A helical minibinder against the MATH domain of PFE0570w

We start with an 89-residue minibinder that lays its second and third helices against a patch of loops and strands. The target is the MATH domain of PFE0570w, a MATH and LRR domain-containing protein from Plasmodium falciparum. Every structure and outcome here is computed, with no measurement behind it.

Here is the target: NGKIELYIPNFWRSIKSVNEIKSLTGNYYDFYYKVLVHPRGNSNDDNYMSAYLEVIKQDFYPSEWVFPNVHFQLTVHNFKNRKNSISSASCWSFTNNSLSRGWQKMISHSKINKVSGFLDESGGLLIKGKV

And here is the starting design: MSRKLEKEAKKLRKDIKKDAKAAVKEVKKNKGMTEKQAMKKFKDILGKYLKKLPVFPDFGDWLMFFTQLRKVLEPELNLAKAIARKNNN

A model of the two together, with the target as the first chain:
Amino acid sequence: NGKIELYIPNFWRSIKSVNEIKSLTGNYYDFYYKVLVHPRGNSNDDNYMSAYLEVIKQDFYPSEWVFPNVHFQLTVHNFKNRKNSISSASCWSFTNNSLSRGWQKMISHSKINKVSGFLDESGGLLIKGKV
Amino acid sequence: MSRKLEKEAKKLRKDIKKDAKAAVKEVKKNKGMTEKQAMKKFKDILGKYLKKLPVFPDFGDWLMFFTQLRKVLEPELNLAKAIARKNNN
């Protein structure tokens, strides 16, 4: 199985000027992917961070391809108690015309603070992907 | 993974290798074929065989066989690209 992490240091400062943040590219066999977040949310959802799994096409992929029934999970880590982490899981078939899938309401901004445990002592946020 | 699925996947690996070797021969015969065209030919072969992969209960198993098919193609693709490069040099 594939695992990937995206750490956003000093979350609230880091996101002021960016619309999206992506992890480094990970892979599970020849399935190459990133975690993609919109920290300030999609255009109609300013109270949430959205998060997605995005396929990163490789030169060897045929012109038309399907990765069928990909089971994946995104988890926003809780630094105080792992049991309070927020996880969302789905099954989706990715194609050359459908590269990303995820959740517009991954985590409420009201929970993105140190008291709730979703920021570490440095104010950083950690989101994990699993395929 | 079932023994039926492994046997079927093994057959596909043998068949894709035959198609890859035939493609190398075609690149040798067609002196005008570019490296890019050779790459496309092999991508088309990979696409053909991905459509033939059986339904797997586990995505990881599907991916493993996808990667095995690609790895069978890789040496022949590298040879075909080298031939195409020589033909156009």

The third helix sets Phe59, Trp62, Leu63 and Phe66 against a largely aromatic surface that includes the target's Tyr28, Tyr29, Phe31 and Phe67. Further along, Thr67 and Arg70 hold the target's Asp30. From the second helix, Met39, Lys43 and Leu50 reach the loop around the target's Phe60. Each trial mutates the binder and is compared with the best design so far, the reference.

Trial 1 makes Met64Lys and Thr67Ser. Both original residues touch the target's Tyr29, and the threonine hydrogen-bonds to the backbone and side chain of its Asp30. Predicted binding is essentially unchanged, so the reference stays. Both replacements still reach Tyr29, and serine keeps the side-chain bond, which may be enough.

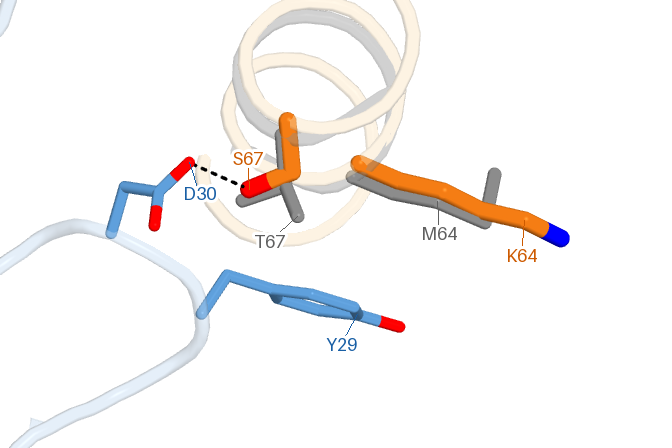
Met64Lys and Thr67Ser beside target Tyr29 and Asp30, with old side chains gray, new ones orange and target residues blue. Dashes in these pictures mark polar contacts in a single prediction; a bond that most other predictions lack is treated as absent in the text.

Trial 2, Trp62Tyr, changes a ring resting against the target's Phe67 and Pro68. Predicted affinity rises slightly, and this becomes the reference. Tyrosine stays against Pro68 and hydrogen-bonds to the backbone of target Val66. Its hydroxyl probably supplies the gain by finding a polar partner in the loop.

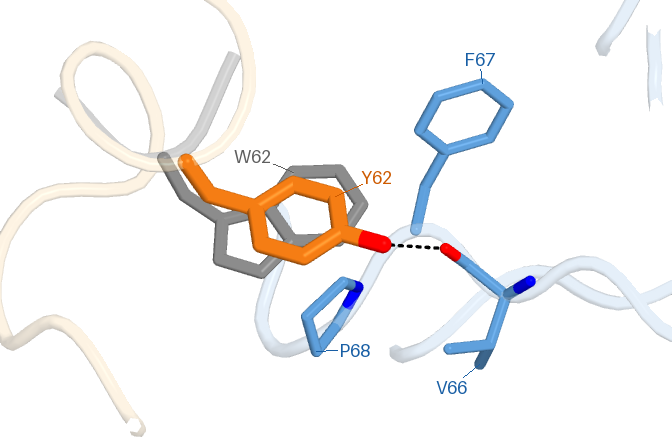
Trp62Tyr with target Val66, Phe67 and Pro68.

In trial 3, Lys43Asn shortens a side chain lying along the target's Phe60 and Pro62. The calculation has no real preference, and we keep lysine. Asparagine gives up Pro62 but bonds to the backbone of target Asp59, plausibly an even trade.

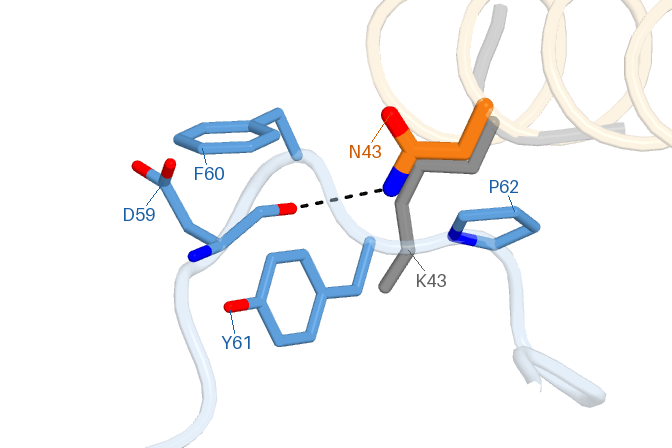
Lys43Asn with target Asp59, Phe60 and Pro62.

Trial 4 pairs Leu50Val, at a contact with target Pro62, with Thr67Ser, at the hydrogen bonds to target Asp30. Predicted affinity holds level, and neither is kept. Valine makes no lasting contact, while serine preserves both bonds. The leucine's contact therefore seems to contribute little.

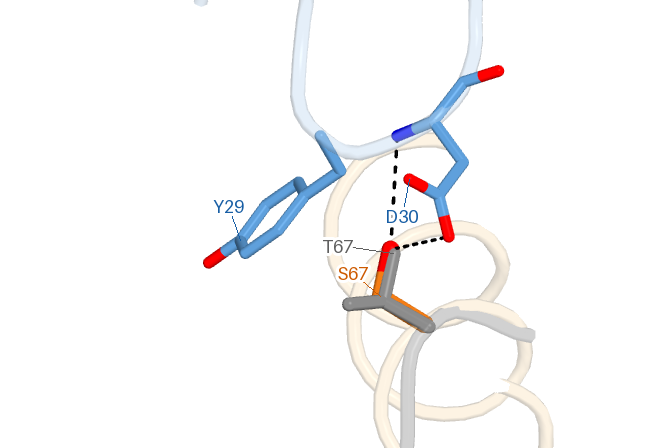
Thr67Ser with target Tyr29 and Asp30.

Trial 5 brings Gly60Val and Leu63Tyr. The glycine only grazes the target's Tyr28 and Tyr29, while the leucine sits among those rings and its Phe31 and Phe67. The modelled interaction gets weaker, and the reference stands. Tyrosine adds target Val70, but the binder's Phe59 trades Phe31 and Phe67 for target Asn69 and His71. Added bulk from either mutation may be displacing this neighbor.

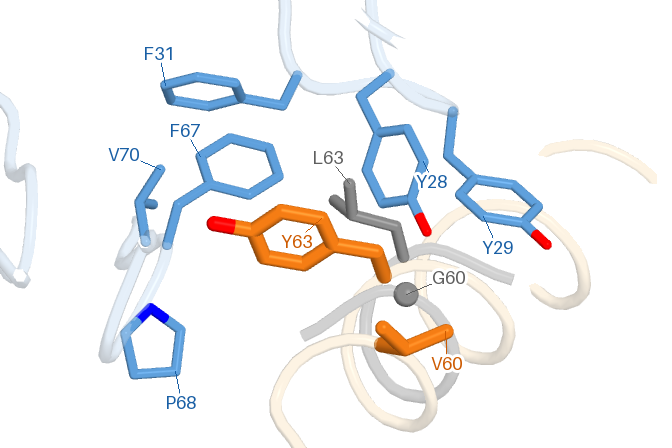
Gly60Val and Leu63Tyr with target Tyr28, Tyr29, Phe31 and Phe67.

Trial 6 combines Phe59Pro with Leu63Met. The phenylalanine touches the target's Phe31, Phe67, Val70 and Val131, sharing the first two with the leucine. Predicted binding is improved, and both mutations enter the reference. Proline meets target Asn69 and His71, while methionine keeps the leucine's partners and adds Val70. Perhaps a smaller residue lets its flexible neighbor settle among the rings, though we cannot divide the credit.

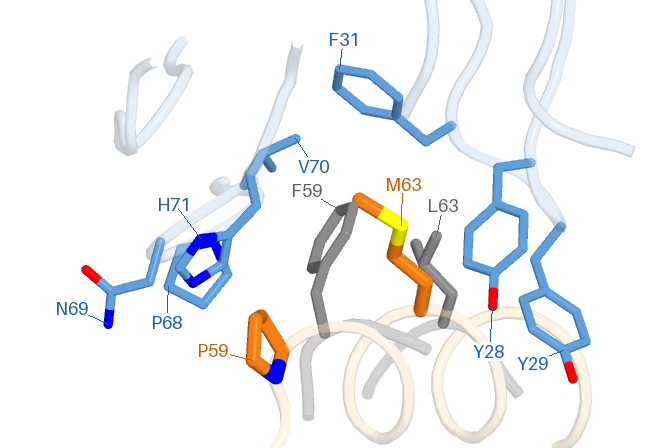
Phe59Pro and Leu63Met with target Tyr28, Phe31, Asn69, Val70 and His71.

Trial 7 makes Leu50Ile, beside target Pro62, and Leu79Lys, which has no regular partner on the target. The modelled interaction is about as strong as before, so both are left behind. Isoleucine swaps Pro62 for target Trp65, apparently an equivalent hydrophobic contact, and lysine stays out of the interface.

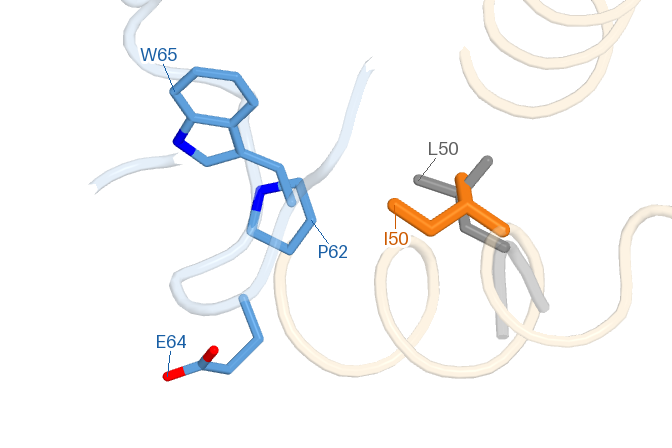
Leu50Ile with target Pro62, Glu64 and Trp65.

Trial 8 introduces Leu46Met and Thr67Ile. The leucine touches target Pro62, and the threonine touches target Tyr29 and bonds to Asp30. Predicted affinity falls sharply, and we keep the reference. Methionine retains Pro62, but isoleucine loses the hydrogen bonds, and the binder's Met39 and Lys43 leave target Phe60. A larger, nonpolar group against a charged aspartate is a likely cost, although the methionine may contribute.

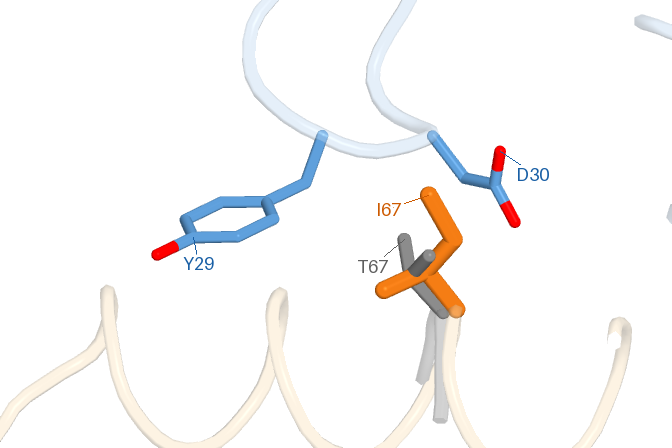
Thr67Ile with target Tyr29 and Asp30.

Trial 9 joins Pro54Thr, in a binder loop without a stable target contact, to Thr67Ser, facing target Tyr29 and Asp30. Predicted binding is about the same, and neither is adopted. The new threonine just brushes target Val66. Serine stays in place without its hydrogen bonds, and the binder's Met39 and Lys43 again leave target Phe60. Those losses alone, then, probably do not explain trial 8.

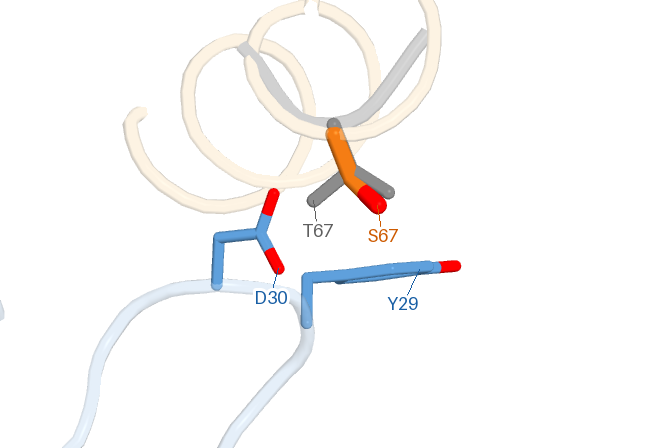
Thr67Ser beside target Tyr29 and Asp30.

Trial 10 makes Met39Lys and Pro59Phe. The methionine lies against target Asp59 and Phe60, the proline against target Asn69 and His71. This variant is expected to be a weaker binder and is set aside. Lysine forms a salt bridge with Asp59 but loses Phe60. Phenylalanine regains a broad hydrophobic footprint, while the binder's Met63 loses target Val70. Either crowding or the replacement of methionine could be responsible, and added contacts evidently need not help.

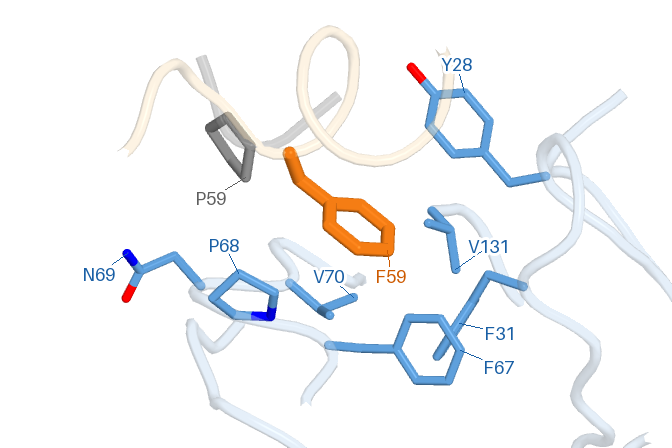
Pro59Phe with target Tyr28, Phe31, Phe67, Val70 and Val131.

Trial 11 takes Met64Lys alone, at the contact with target Tyr29. Predicted affinity hardly moves, and methionine stays. Lysine keeps that contact, presumably through the hydrocarbon part of its side chain. A salt bridge also appears between binder Lys51 and target Glu64, without evident benefit.

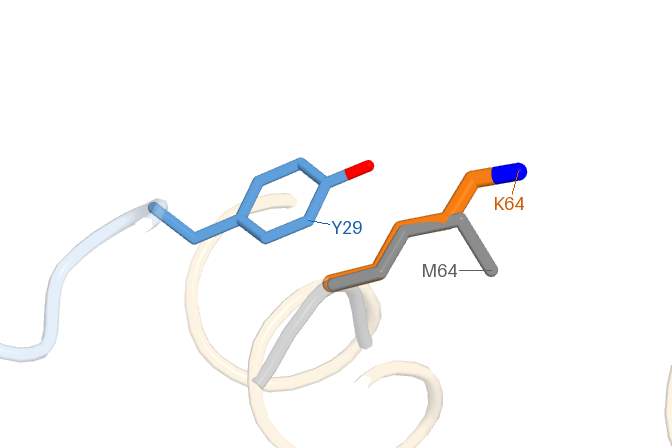
Met64Lys with target Tyr29.

In trial 12, Pro59Ser and Met64Leu change the residues facing target Asn69 and His71, and target Tyr29, respectively. The calculation is indifferent, leaving the reference as it is. Serine bonds to the backbone of Asn69, and leucine still covers Tyr29. This suggests that position 59 can do without proline's ring when the replacement is small.

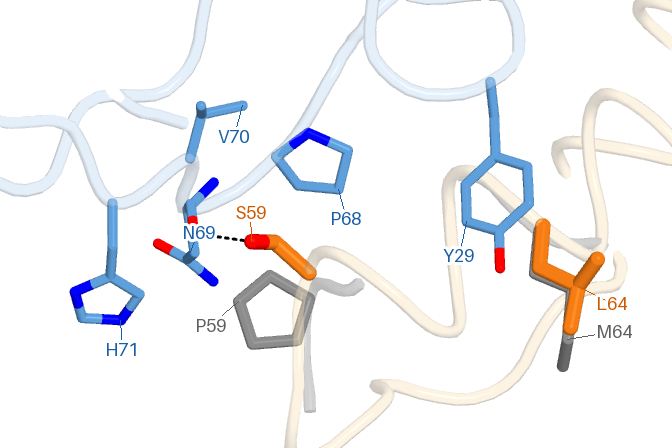
Pro59Ser and Met64Leu with target Tyr29, Asn69 and His71.

Trial 13 makes Met39Ile, at the contact with target Asp59 and Phe60, and Met64Val, at target Tyr29. Predicted binding is reduced, and both methionines stay. Isoleucine has no sustained contact. Valine keeps Tyr29, but the binder's Met63 loses it. Both replacements are shorter and branch next to the backbone, which may suit these helical sites poorly, though their effects are not separated.

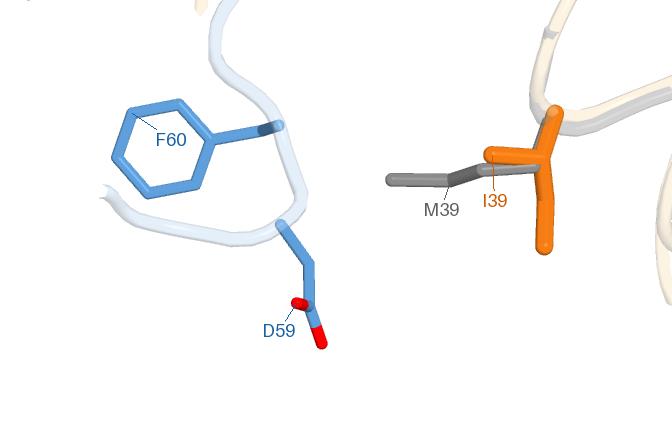
Met39Ile with target Asp59 and Phe60.

Trial 14 combines Lys43Tyr and Arg70Lys. The original lysine touches target Phe60 and Pro62, while the arginine leans on that Phe60 and forms a salt bridge with target Asp30. The pair is strongly disfavored by the calculation and is dropped. The salt bridge survives, but tyrosine shifts from Pro62 to target Asp59, and the binder's Met39 loses its partners. The ring may disturb the fit, or lysine may poorly mimic arginine's broad, flat tip. The contacts leave the size of the fall unexplained.

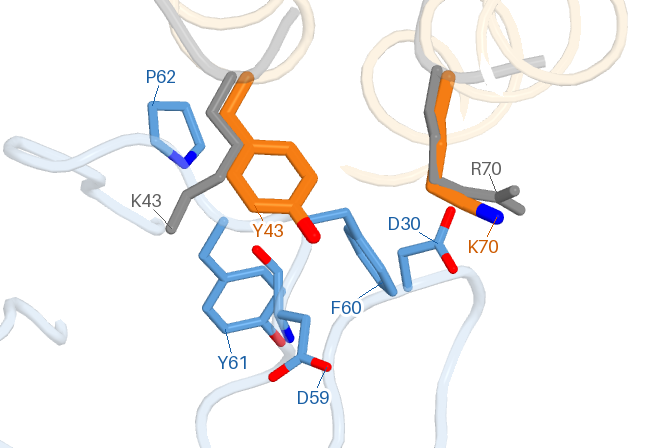
Lys43Tyr and Arg70Lys with target Asp30, Asp59, Phe60 and Pro62.

Trial 15 makes Met39Ile and Arg70Tyr. Both old residues touch target Phe60, with methionine also meeting its Asp59 and arginine its Asp30. The modelled interaction gets much weaker, so the reference holds. Tyrosine keeps Phe60 but loses Asp30, and isoleucine only skims Asp59. Removing the aspartate's charged partner is probably costly, though the isoleucine may share the blame.

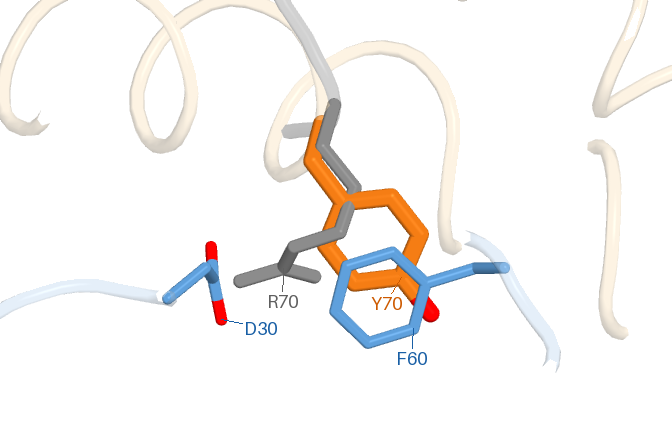
Arg70Tyr with target Asp30 and Phe60.

Trial 16 is Leu46Trp alone, at a contact with target Pro62. Predicted affinity falls steeply, and leucine stays. Tryptophan keeps Pro62 and reaches target Phe60, but the binder's Met39 and Phe66 both lose that ring. The large indole seems to intrude on space its neighbors were using.

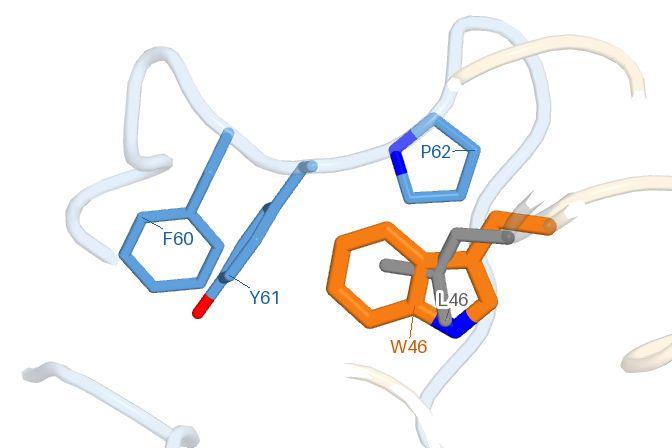
Leu46Trp with target Phe60, Tyr61 and Pro62.

Trial 17 pairs Leu50Met with Phe65Val. The leucine touches target Pro62, and the phenylalanine has no consistent target contact. The result is expected to be a stronger binder and becomes the reference. Methionine spans the target's Pro62, Trp65, Val66 and Phe67, while valine remains off the interface. A long, flexible chain probably follows this loop better than leucine, valine or isoleucine, although an indirect effect of Phe65Val cannot be excluded.

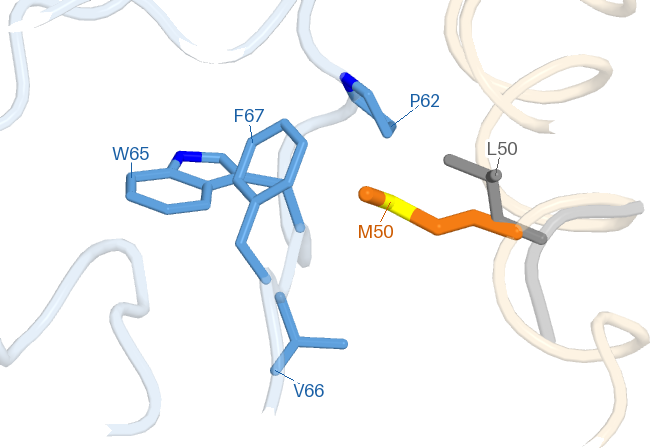
Leu50Met with target Pro62, Trp65, Val66 and Phe67.

Trial 18, Pro59Thr, changes the residue against target Asn69 and His71. Predicted binding is effectively unchanged, and proline stays. Threonine bonds to the backbone of target Pro68 and Asn69 and touches its Val70, while binder Met39 loses target Phe60 and binder Tyr62 loses target Phe67. The gains and losses may cancel.

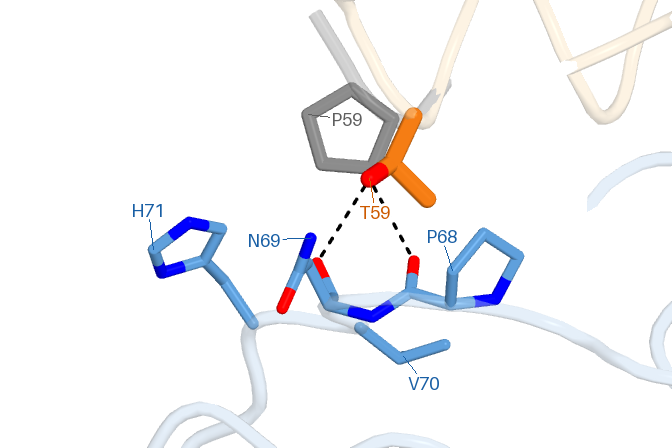
Pro59Thr with target Pro68, Asn69, Val70 and His71.

The best design overall is the one from trial 17, carrying Leu50Met, Phe59Pro, Trp62Tyr, Leu63Met and Phe65Val. Its predicted binding is far better than that of the starting design, and its interface is modelled with confidence.

Here is its sequence: MSRKLEKEAKKLRKDIKKDAKAAVKEVKKNKGMTEKQAMKKFKDILGKYMKKLPVFPDPGDYMMVFTQLRKVLEPELNLAKAIARKNNN

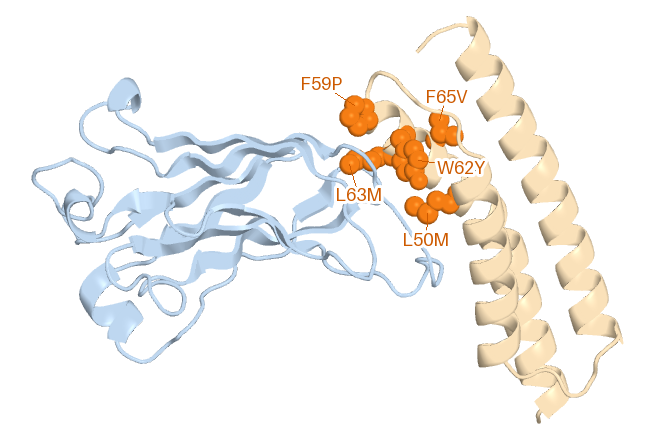
The whole final complex, with the target pale blue, the binder pale orange and the side chains that differ from the start as orange spheres.

So what does this target want? On its aromatic surface, the predictions favor flexible methionine at binder position 63 together with a small residue at 59, where proline, serine and threonine fare alike. They slightly prefer tyrosine at 62, which reaches the target's backbone. Along the loop from target Pro62 to Phe67, they favor methionine at binder position 50, seen only together with valine at 65. The binder's Phe66 also sits in the interface but is never varied, while position 64 accepts methionine, leucine or lysine.

Around the target's Asp30 and Phe60, the predictions favor a small hydroxyl-bearing residue at binder position 67, arginine at 70, methionine at 39, leucine at 46, and lysine or asparagine at 43. The clearest thing to avoid is tryptophan at 46. On the evidence of paired mutations only, they also caution against isoleucine at 67, tyrosine at 43, added bulk at 60 and 63, and replacing the binder's Met39 or Arg70.